Target, a YdhR family protein from Alphaproteobacteria: MPLPLNMEIIDMAIILQVNYTPSAQQDQQSDAARIESAENIAKNVAGLQWKVWISNTTEKLRGGIYLFDDLDSAKAWGEGNLRERLAAGGGTNISITYFEANEKLSAITRATFSKSAIAA

Starting design, a 70-residue minibinder: FSFLSKRERKRFAIYLNYAEGRLYKRLAELKAQLAQAGGADAEGIRREIAKVLMGLKFVQFIQDELAKSN

Computed backbone of the complex, before any changes:
Amino acid sequence: MPLPLNMEIIDMAIILQVNYTPSAQQDQQSDAARIESAENIAKNVAGLQWKVWISNTTEKLRGGIYLFDDLDSAKAWGEGNLRERLAAGGGTNISITYFEANEKLSAITRATFSKSAIAA
Amino acid sequence: FSFLSKRERKRFAIYLNYAEGRLYKRLAELKAQLAQAGGADAEGIRREIAKVLMGLKFVQFIQDELAKSN
Repeated sequence: MPLPLNMEIIDMAIILQVNYTPSAQQDQQSDAARIESAENIAKNVAGLQWKVWISNTTEKLRGGIYLFDDLDSAKAWGEGNLRERLAAGGGTNISITYFEANEKLSAITRATFSKSAIAA
Repeated sequence: FSFLSKRERKRFAIYLNYAEGRLYKRLAELKAQLAQAGGADAEGIRREIAKVLMGLKFVQFIQDELAKSN
């Protein structure tokens, strides 16, 4: 029965890795604006368990490491929203990559996995 | 939105993410057109940008209302 295999893949937790080169306008964004953005992401991004905000000032890179409940949620955010939002803000070299999270191994090294609240 | 199940709210939130993304895509397209526009065409492009910005505000308002019904 091929269906059980497909269902397992669909339900796997997904790491979304985002990197981009910020525009000057994006780079100059205030701390208050960044906090508001984080609050909005936590409240409104469906399927999101957590996000780690990342930057590399030397290489002029920004981004995020997100954990999503499933691939549909990750793609809805990454391809359905974030790519276009970053581009509209002037971001370049936008890289969005999806990884299946190995929950068993990752938990041994103390990664936290728990299903997100809907829309929260 | 409290009349929706948790699954229905998740699906609607996903839909709203895609709708918002399409508006950001259109915004980027219009900004590029504006940068290349001669004077006469720029006013029309600015009006289209304003419509897209209003659409973004509406979608974001609905997203916030959906989050409240969680």

All structures here are computed models, so every effect on binding is a prediction and not a measurement.

The first variant carries A13P and A67Q, and it scores below the starting design, which stays in place. Binder A13, in the first helix, only grazes target A46, while A67, in the second, rests against target K43. The variant has no reliable placement on the target. Proline may disturb the helix, but its effect cannot be separated from that of the glutamine.

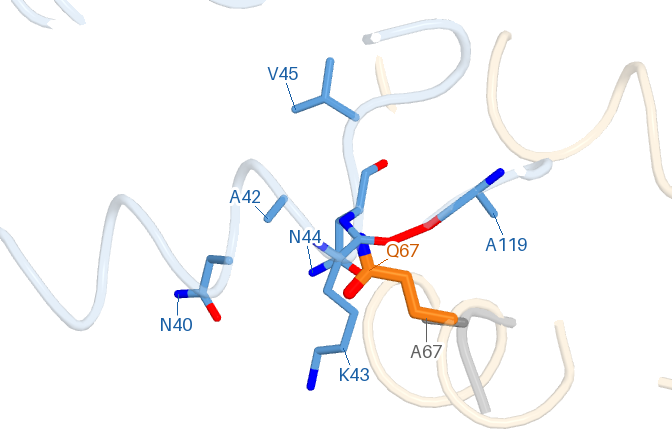
A67Q laid onto the earlier pose near target K43, N44 and A119, with the old side chain gray, the new one orange and target residues blue. These views use one predicted model apiece and draw its polar contacts as dashes; the text follows the consensus of the predictions, so the two can differ.

With N17T and Y24R, the modelled interface improves, and this becomes the best design so far. Binder N17 only brushes its neighbors, whereas T17 hydrogen-bonds to the backbone of target N44 and A46 and sits against V45, A76 and W77. Y24R gives up the tyrosine's contacts with target E84, R85 and A88, leaving just a light touch on N81. As the pose shifts, binder R22 reaches target G80, and binder E20 loses its bonds to target N81 and R85. The contacts suggest that threonine supplies the gain, though neither mutation is tested alone here.

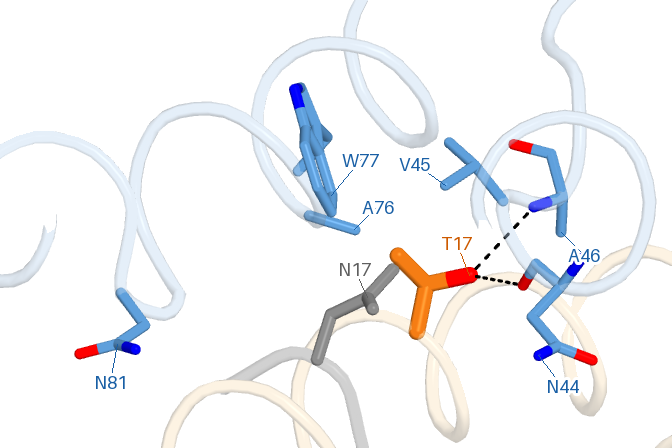
N17T among target N44, V45, A46, A76, W77 and N81.

A13F with Q63G scores far below the best design so far, and its binding mode is uncertain. Phenylalanine puts a large ring where the binder's alanine just meets target A46. Glycine removes the side chain that lies against target N44 and may also loosen the second helix.

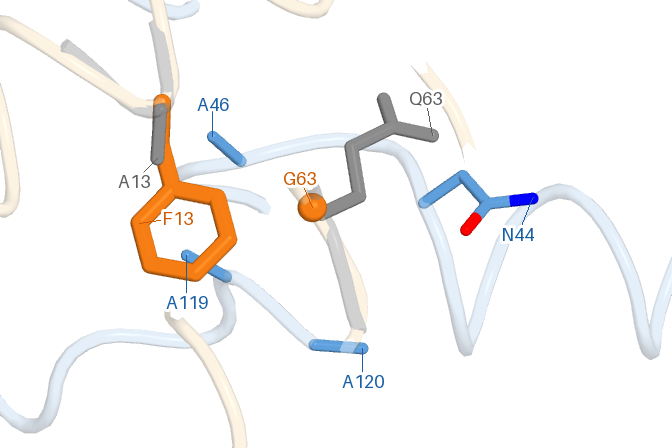
A13F and Q63G laid onto the earlier pose near target N44, A46 and A119.

Under T17Q and D64R, the modelled interface deteriorates sharply and no dependable pose emerges. Glutamine may be too long to repeat the threonine's hydrogen bonds to the target backbone. D64R turns the binder's salt bridge with target K43 into a meeting of two positive charges, a plausible second cost.

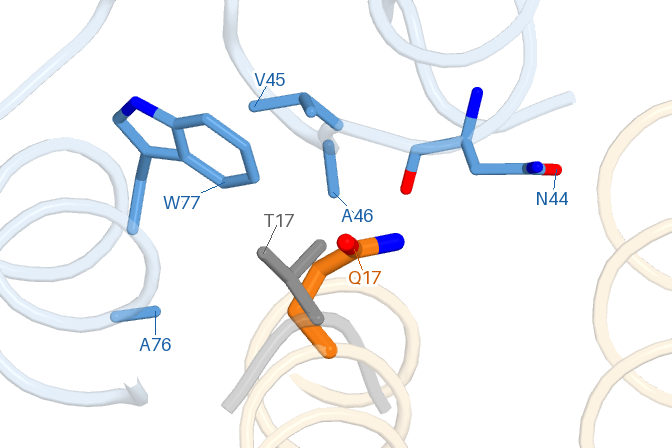
T17Q laid onto the earlier pose beside target N44, V45, A46, A76 and W77.

T17L, made alone, scores far below the best design so far. Leucine has no hydroxyl, so it cannot make side-chain hydrogen bonds to the backbone of target N44 and A46. The variant has no trustworthy placement, which suggests that this particular pose depends on those bonds.

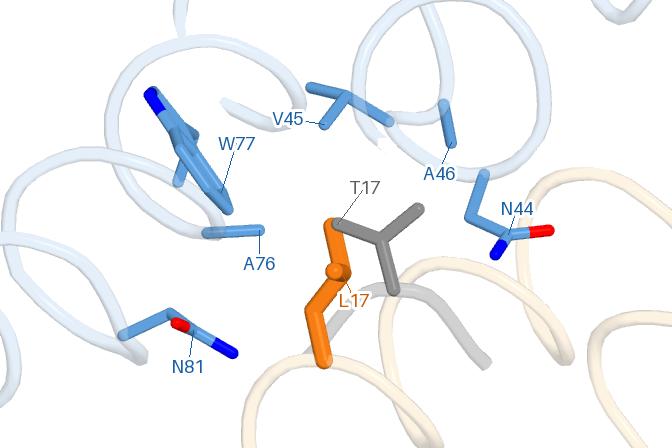
T17L with target N44, V45, A46, A76, W77 and N81.

The pair R11Q and I14M also scores far lower, with no settled pose. Binder R11 makes only slight contact with target D72, while I14 nestles against A46, D72 and S73. Trading a compact, branched side chain for flexible methionine may spoil that fit, and the loss of a positive charge near D72 may add to it.

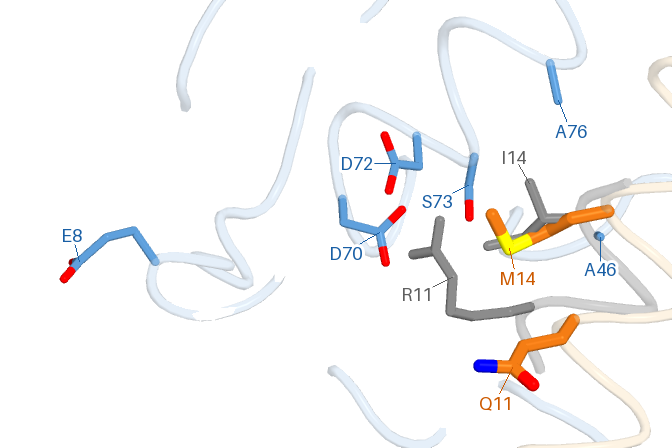
I14M and R11Q near target A46, D70, D72, S73 and A76.

When K10Y is the only mutation, the modelled interface deteriorates badly and the binder's position becomes unclear. Binder K10 forms salt bridges with D69 and D70 in a target loop. Tyrosine is bulky and uncharged, so the loss of that pairing is a likely cause.

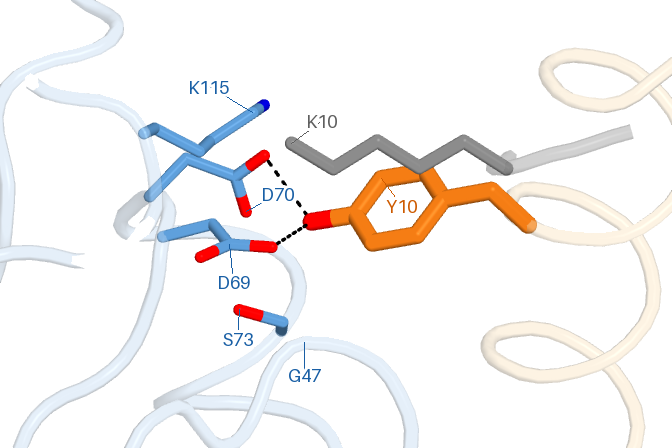
K10Y next to target G47, D69, D70 and S73.

Combining Y18K and K25R gives a variant that scores far below the best design so far and lacks a credible pose. The binder's Y18 ring covers target A76, E79 and G80, a fairly flat stretch of helix that a slender lysine probably covers less well. K25R keeps the positive charge beside target E84 but changes its shape.

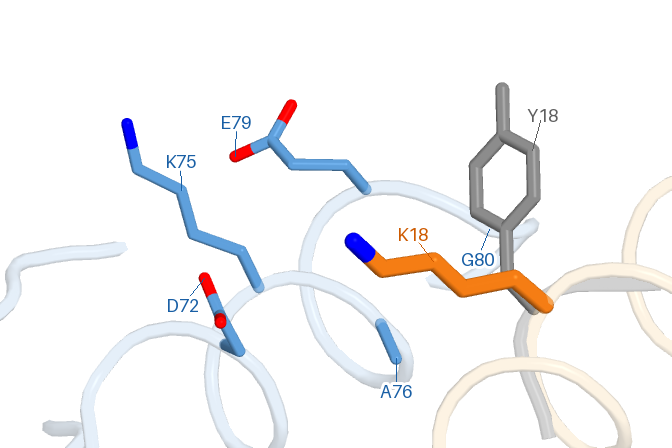
Y18K laid onto the earlier pose over target A76, E79 and G80.

With R11K and R24Y, the modelled interface improves greatly, and both mutations are carried forward. The restored binder Y24 lies against target E84 and R85 and hydrogen-bonds to R85, where arginine only skimmed N81. K11 makes no lasting target contact, so the tyrosine is the likelier source of the gain, although it is not isolated. The pose shifts too: binder E20 regains its hydrogen bond to target N81, and binder T17 lets go of the target N44 backbone and settles against N81, bonding to it through the backbone.

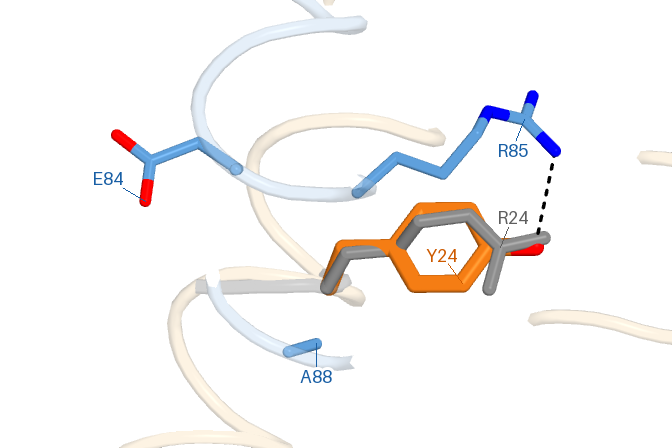
R24Y with target E84, R85 and A88, the old binder laid onto the new pose.

I14L together with G21R scores far below this new best, and the model cannot place it with confidence. Binder I14 now lightly touches target A46, S73 and A76, and G21 just meets G80, N81 and E84. A glycine facing another helix allows a close approach, so arginine may simply lack room, though the leucine could contribute.

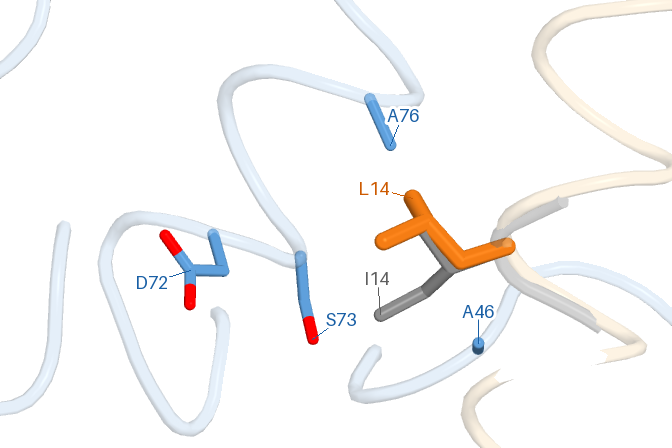
I14L laid onto the earlier pose near target A46, D72, S73 and A76.

On its own, E20L makes the modelled interface deteriorate severely, leaving no reliable pose. Binder E20 hydrogen-bonds to target N81 and forms a salt bridge with R85. Leucine's side chain can do neither, which points to a need for an acidic partner here in the current pose.

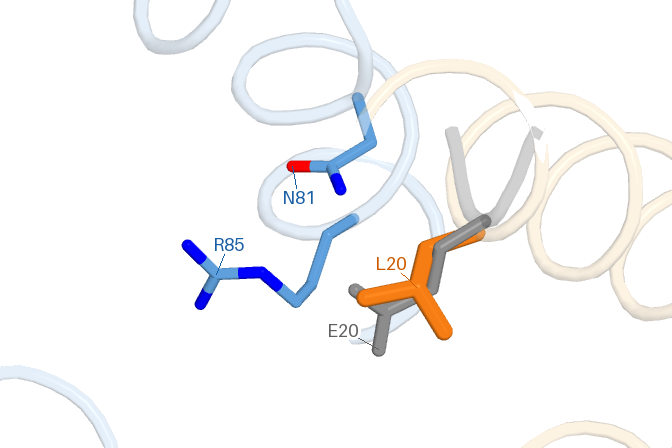
E20L beside target N81 and R85.

The variant with A13Q and E20Y scores far below the best design so far, again without a clear binding mode. Tyrosine can form hydrogen bonds, but it cannot replace the binder glutamate's charge pairing with target R85. Glutamine also adds bulk where binder A13 grazes target A46.

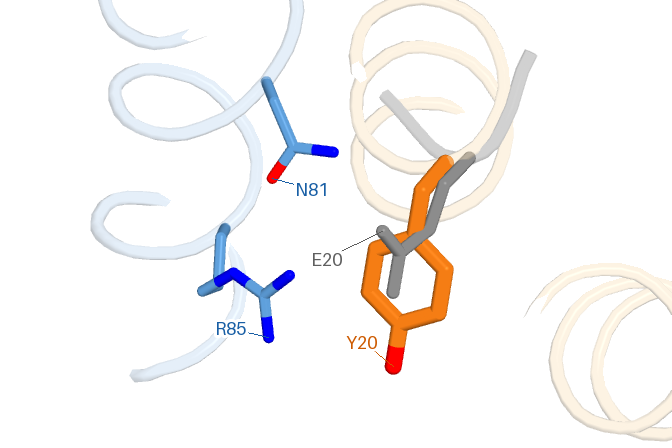
E20Y laid onto the earlier pose beside target N81 and R85.

After Y24N and Q63Y, the modelled interface deteriorates markedly and the placement is uncertain. Asparagine is probably too short to span target E84 and R85 as the binder's tyrosine does. Binder Q63 has only a faint contact with target N44, so the old contacts say little about the effect of a ring there.

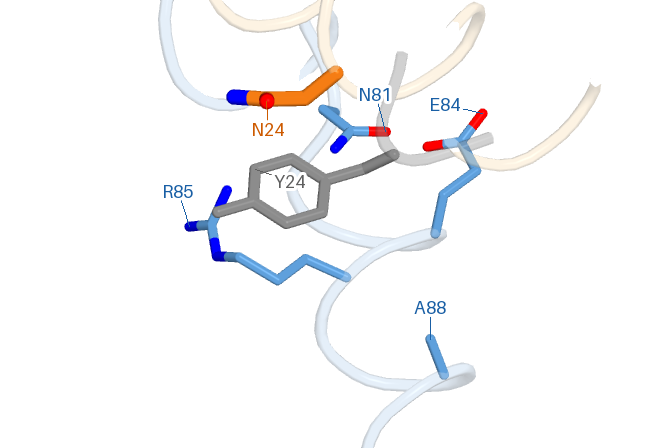
Y24N facing target N81, E84, R85 and A88.

I14S and K25R together score far lower than the best design so far, with no convincing pose. Serine removes most of the binder's hydrophobic surface near target A46 and A76, and arginine replaces the lysine lying along target E84. Both original contacts are modest and do not readily explain so large a drop.

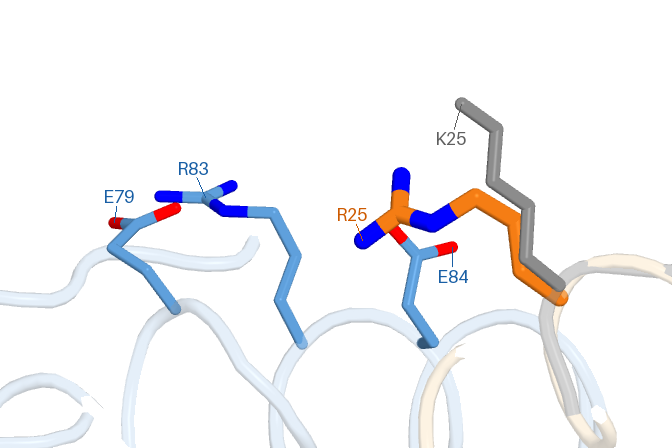
K25R laid onto the earlier pose near target E79, R83 and E84.

For E20A with Y24V, the modelled interface deteriorates steeply and no pose is well supported. Both binder positions normally engage target R85, one by a salt bridge and the other by ring contact and a hydrogen bond. Two small nonpolar side chains probably leave that arginine without a partner.

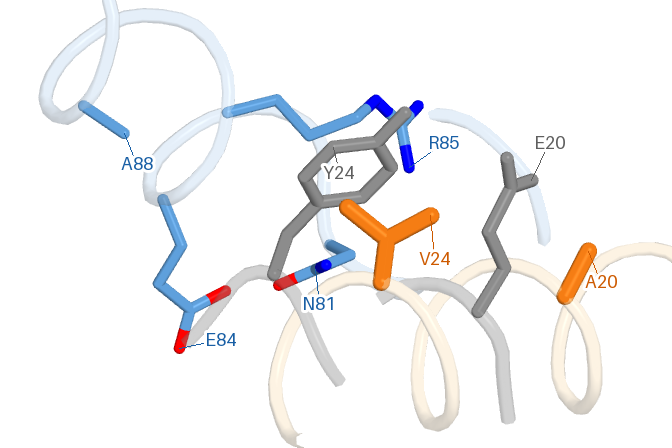
Y24V and E20A opposite target N81, E84, R85 and A88.

K10R paired with A13V scores far below the best design so far and cannot be placed reliably. Arginine keeps the charge that binder K10 offers target D69 and D70, so charge alone does not explain the result. Its broader tip may fit poorly, or valine, which is less suited to helices than alanine, may crowd target A46.

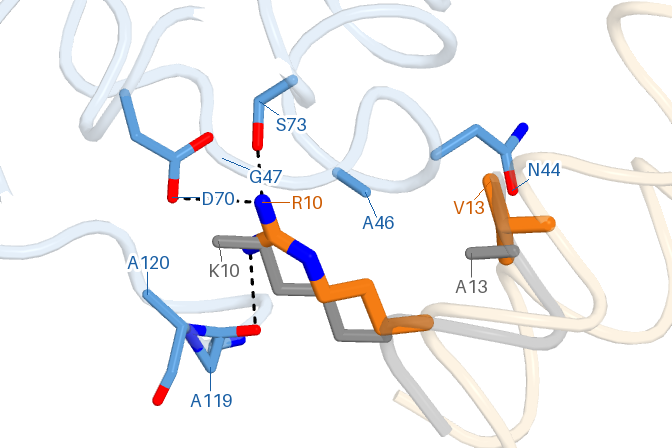
K10R and A13V near target N44, A46, G47, D70 and S73.

With E20S and K25M, the modelled interface deteriorates greatly, though a shifted pose is still predicted. Binder S20 has no steady contact, so the glutamate's bonds to target N81 and R85 are gone, while M25 lies against N81 and E84. Binder T17 leaves target N81 for the N44 backbone, and binder Y24 loses target E84. The new methionine contact evidently does not make up for these losses.

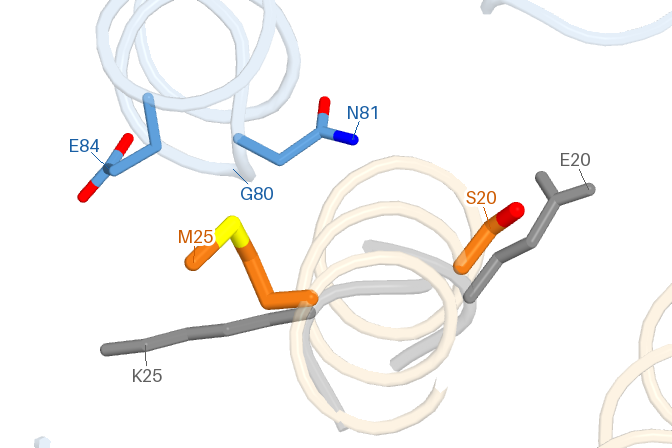
K25M and E20S near target G80, N81 and E84, the old binder laid onto the new pose.

A variant bearing K25R and D64Q scores far below the best design so far, and its pose is unresolved. Binder D64 forms a salt bridge with target K43 and a hydrogen bond with N44, and neutral glutamine cannot keep the salt bridge. K25R, beside target E84, has now appeared in three variants that score poorly, but never alone.

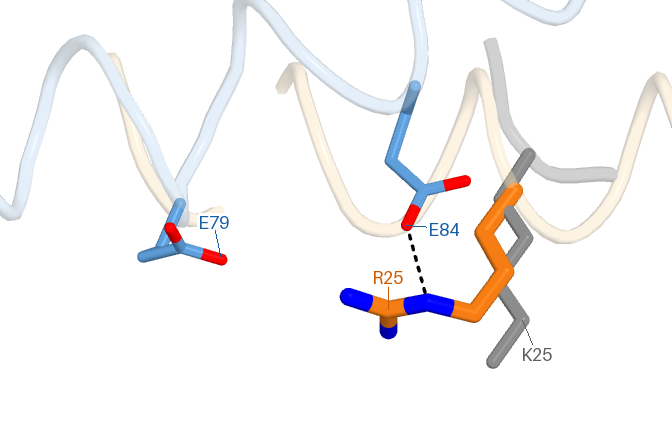
K25R next to target E79 and E84.

T17L, now made in the design carrying K11 and Y24, scores above the best design so far and is kept. Like the threonine it replaces, binder L17 sits against target A76, W77 and N81 and keeps the backbone hydrogen bond to N81. The contacts are unchanged, so better filling of this partly hydrophobic site is only an inference. The same mutation fared far worse when T17 was bonded to the backbone of target N44 and A46. In the present pose, leucine seems to have no such bonds to break.

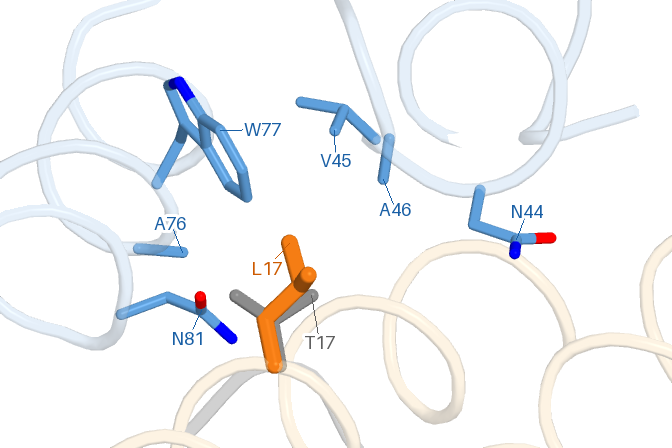
T17L among target N44, V45, A46, A76, W77 and N81.

This variant is the best overall, with the sequence: FSFLSKRERKKFAIYLLYAEGRLYKRLAELKAQLAQAGGADAEGIRREIAKVLMGLKFVQFIQDELAKSN

It differs from the starting design only by R11K and N17L, yet scores far above it and has a confidently predicted interface.

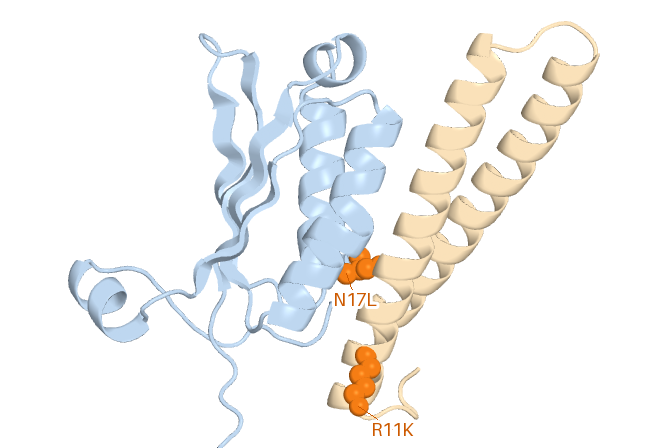
The final complex, with the target pale blue, the binder pale orange and the side chains changed by R11K and N17L as orange spheres.

The predictions favor a binder whose first helix lies along the target from A76 to A88. At its center they favor leucine at binder position 17, against target A76, W77 and N81, provided the pose is the one seen with Y24 and K11. They also favor glutamate at 20 for target N81 and R85, tyrosine at 24 across E84, R85 and A88, and lysine at 10 for the acidic loop at D70.

Around this core, binder I14 and Y18 cover target A76, with Y18 extending to G80. Binder K25 lies along target E84, and binder A28 and K31 meet target A88. In the second helix, an aspartate at 64 pairs with target K43 and N44, and binder A67 also rests on K43. Binder K6 and N70 add contacts with target I118.

The clearest things to avoid, each shown by a single mutation, are tyrosine at binder position 10 and leucine at 20, both of which remove salt bridges. Paired mutations argue less firmly against enlarging A13 or G21, shrinking Y24, removing the charge of D64, or replacing I14, Y18 or K25. Because T17L is predicted to hurt in one pose and help in another, a side chain is best judged again whenever the pose shifts.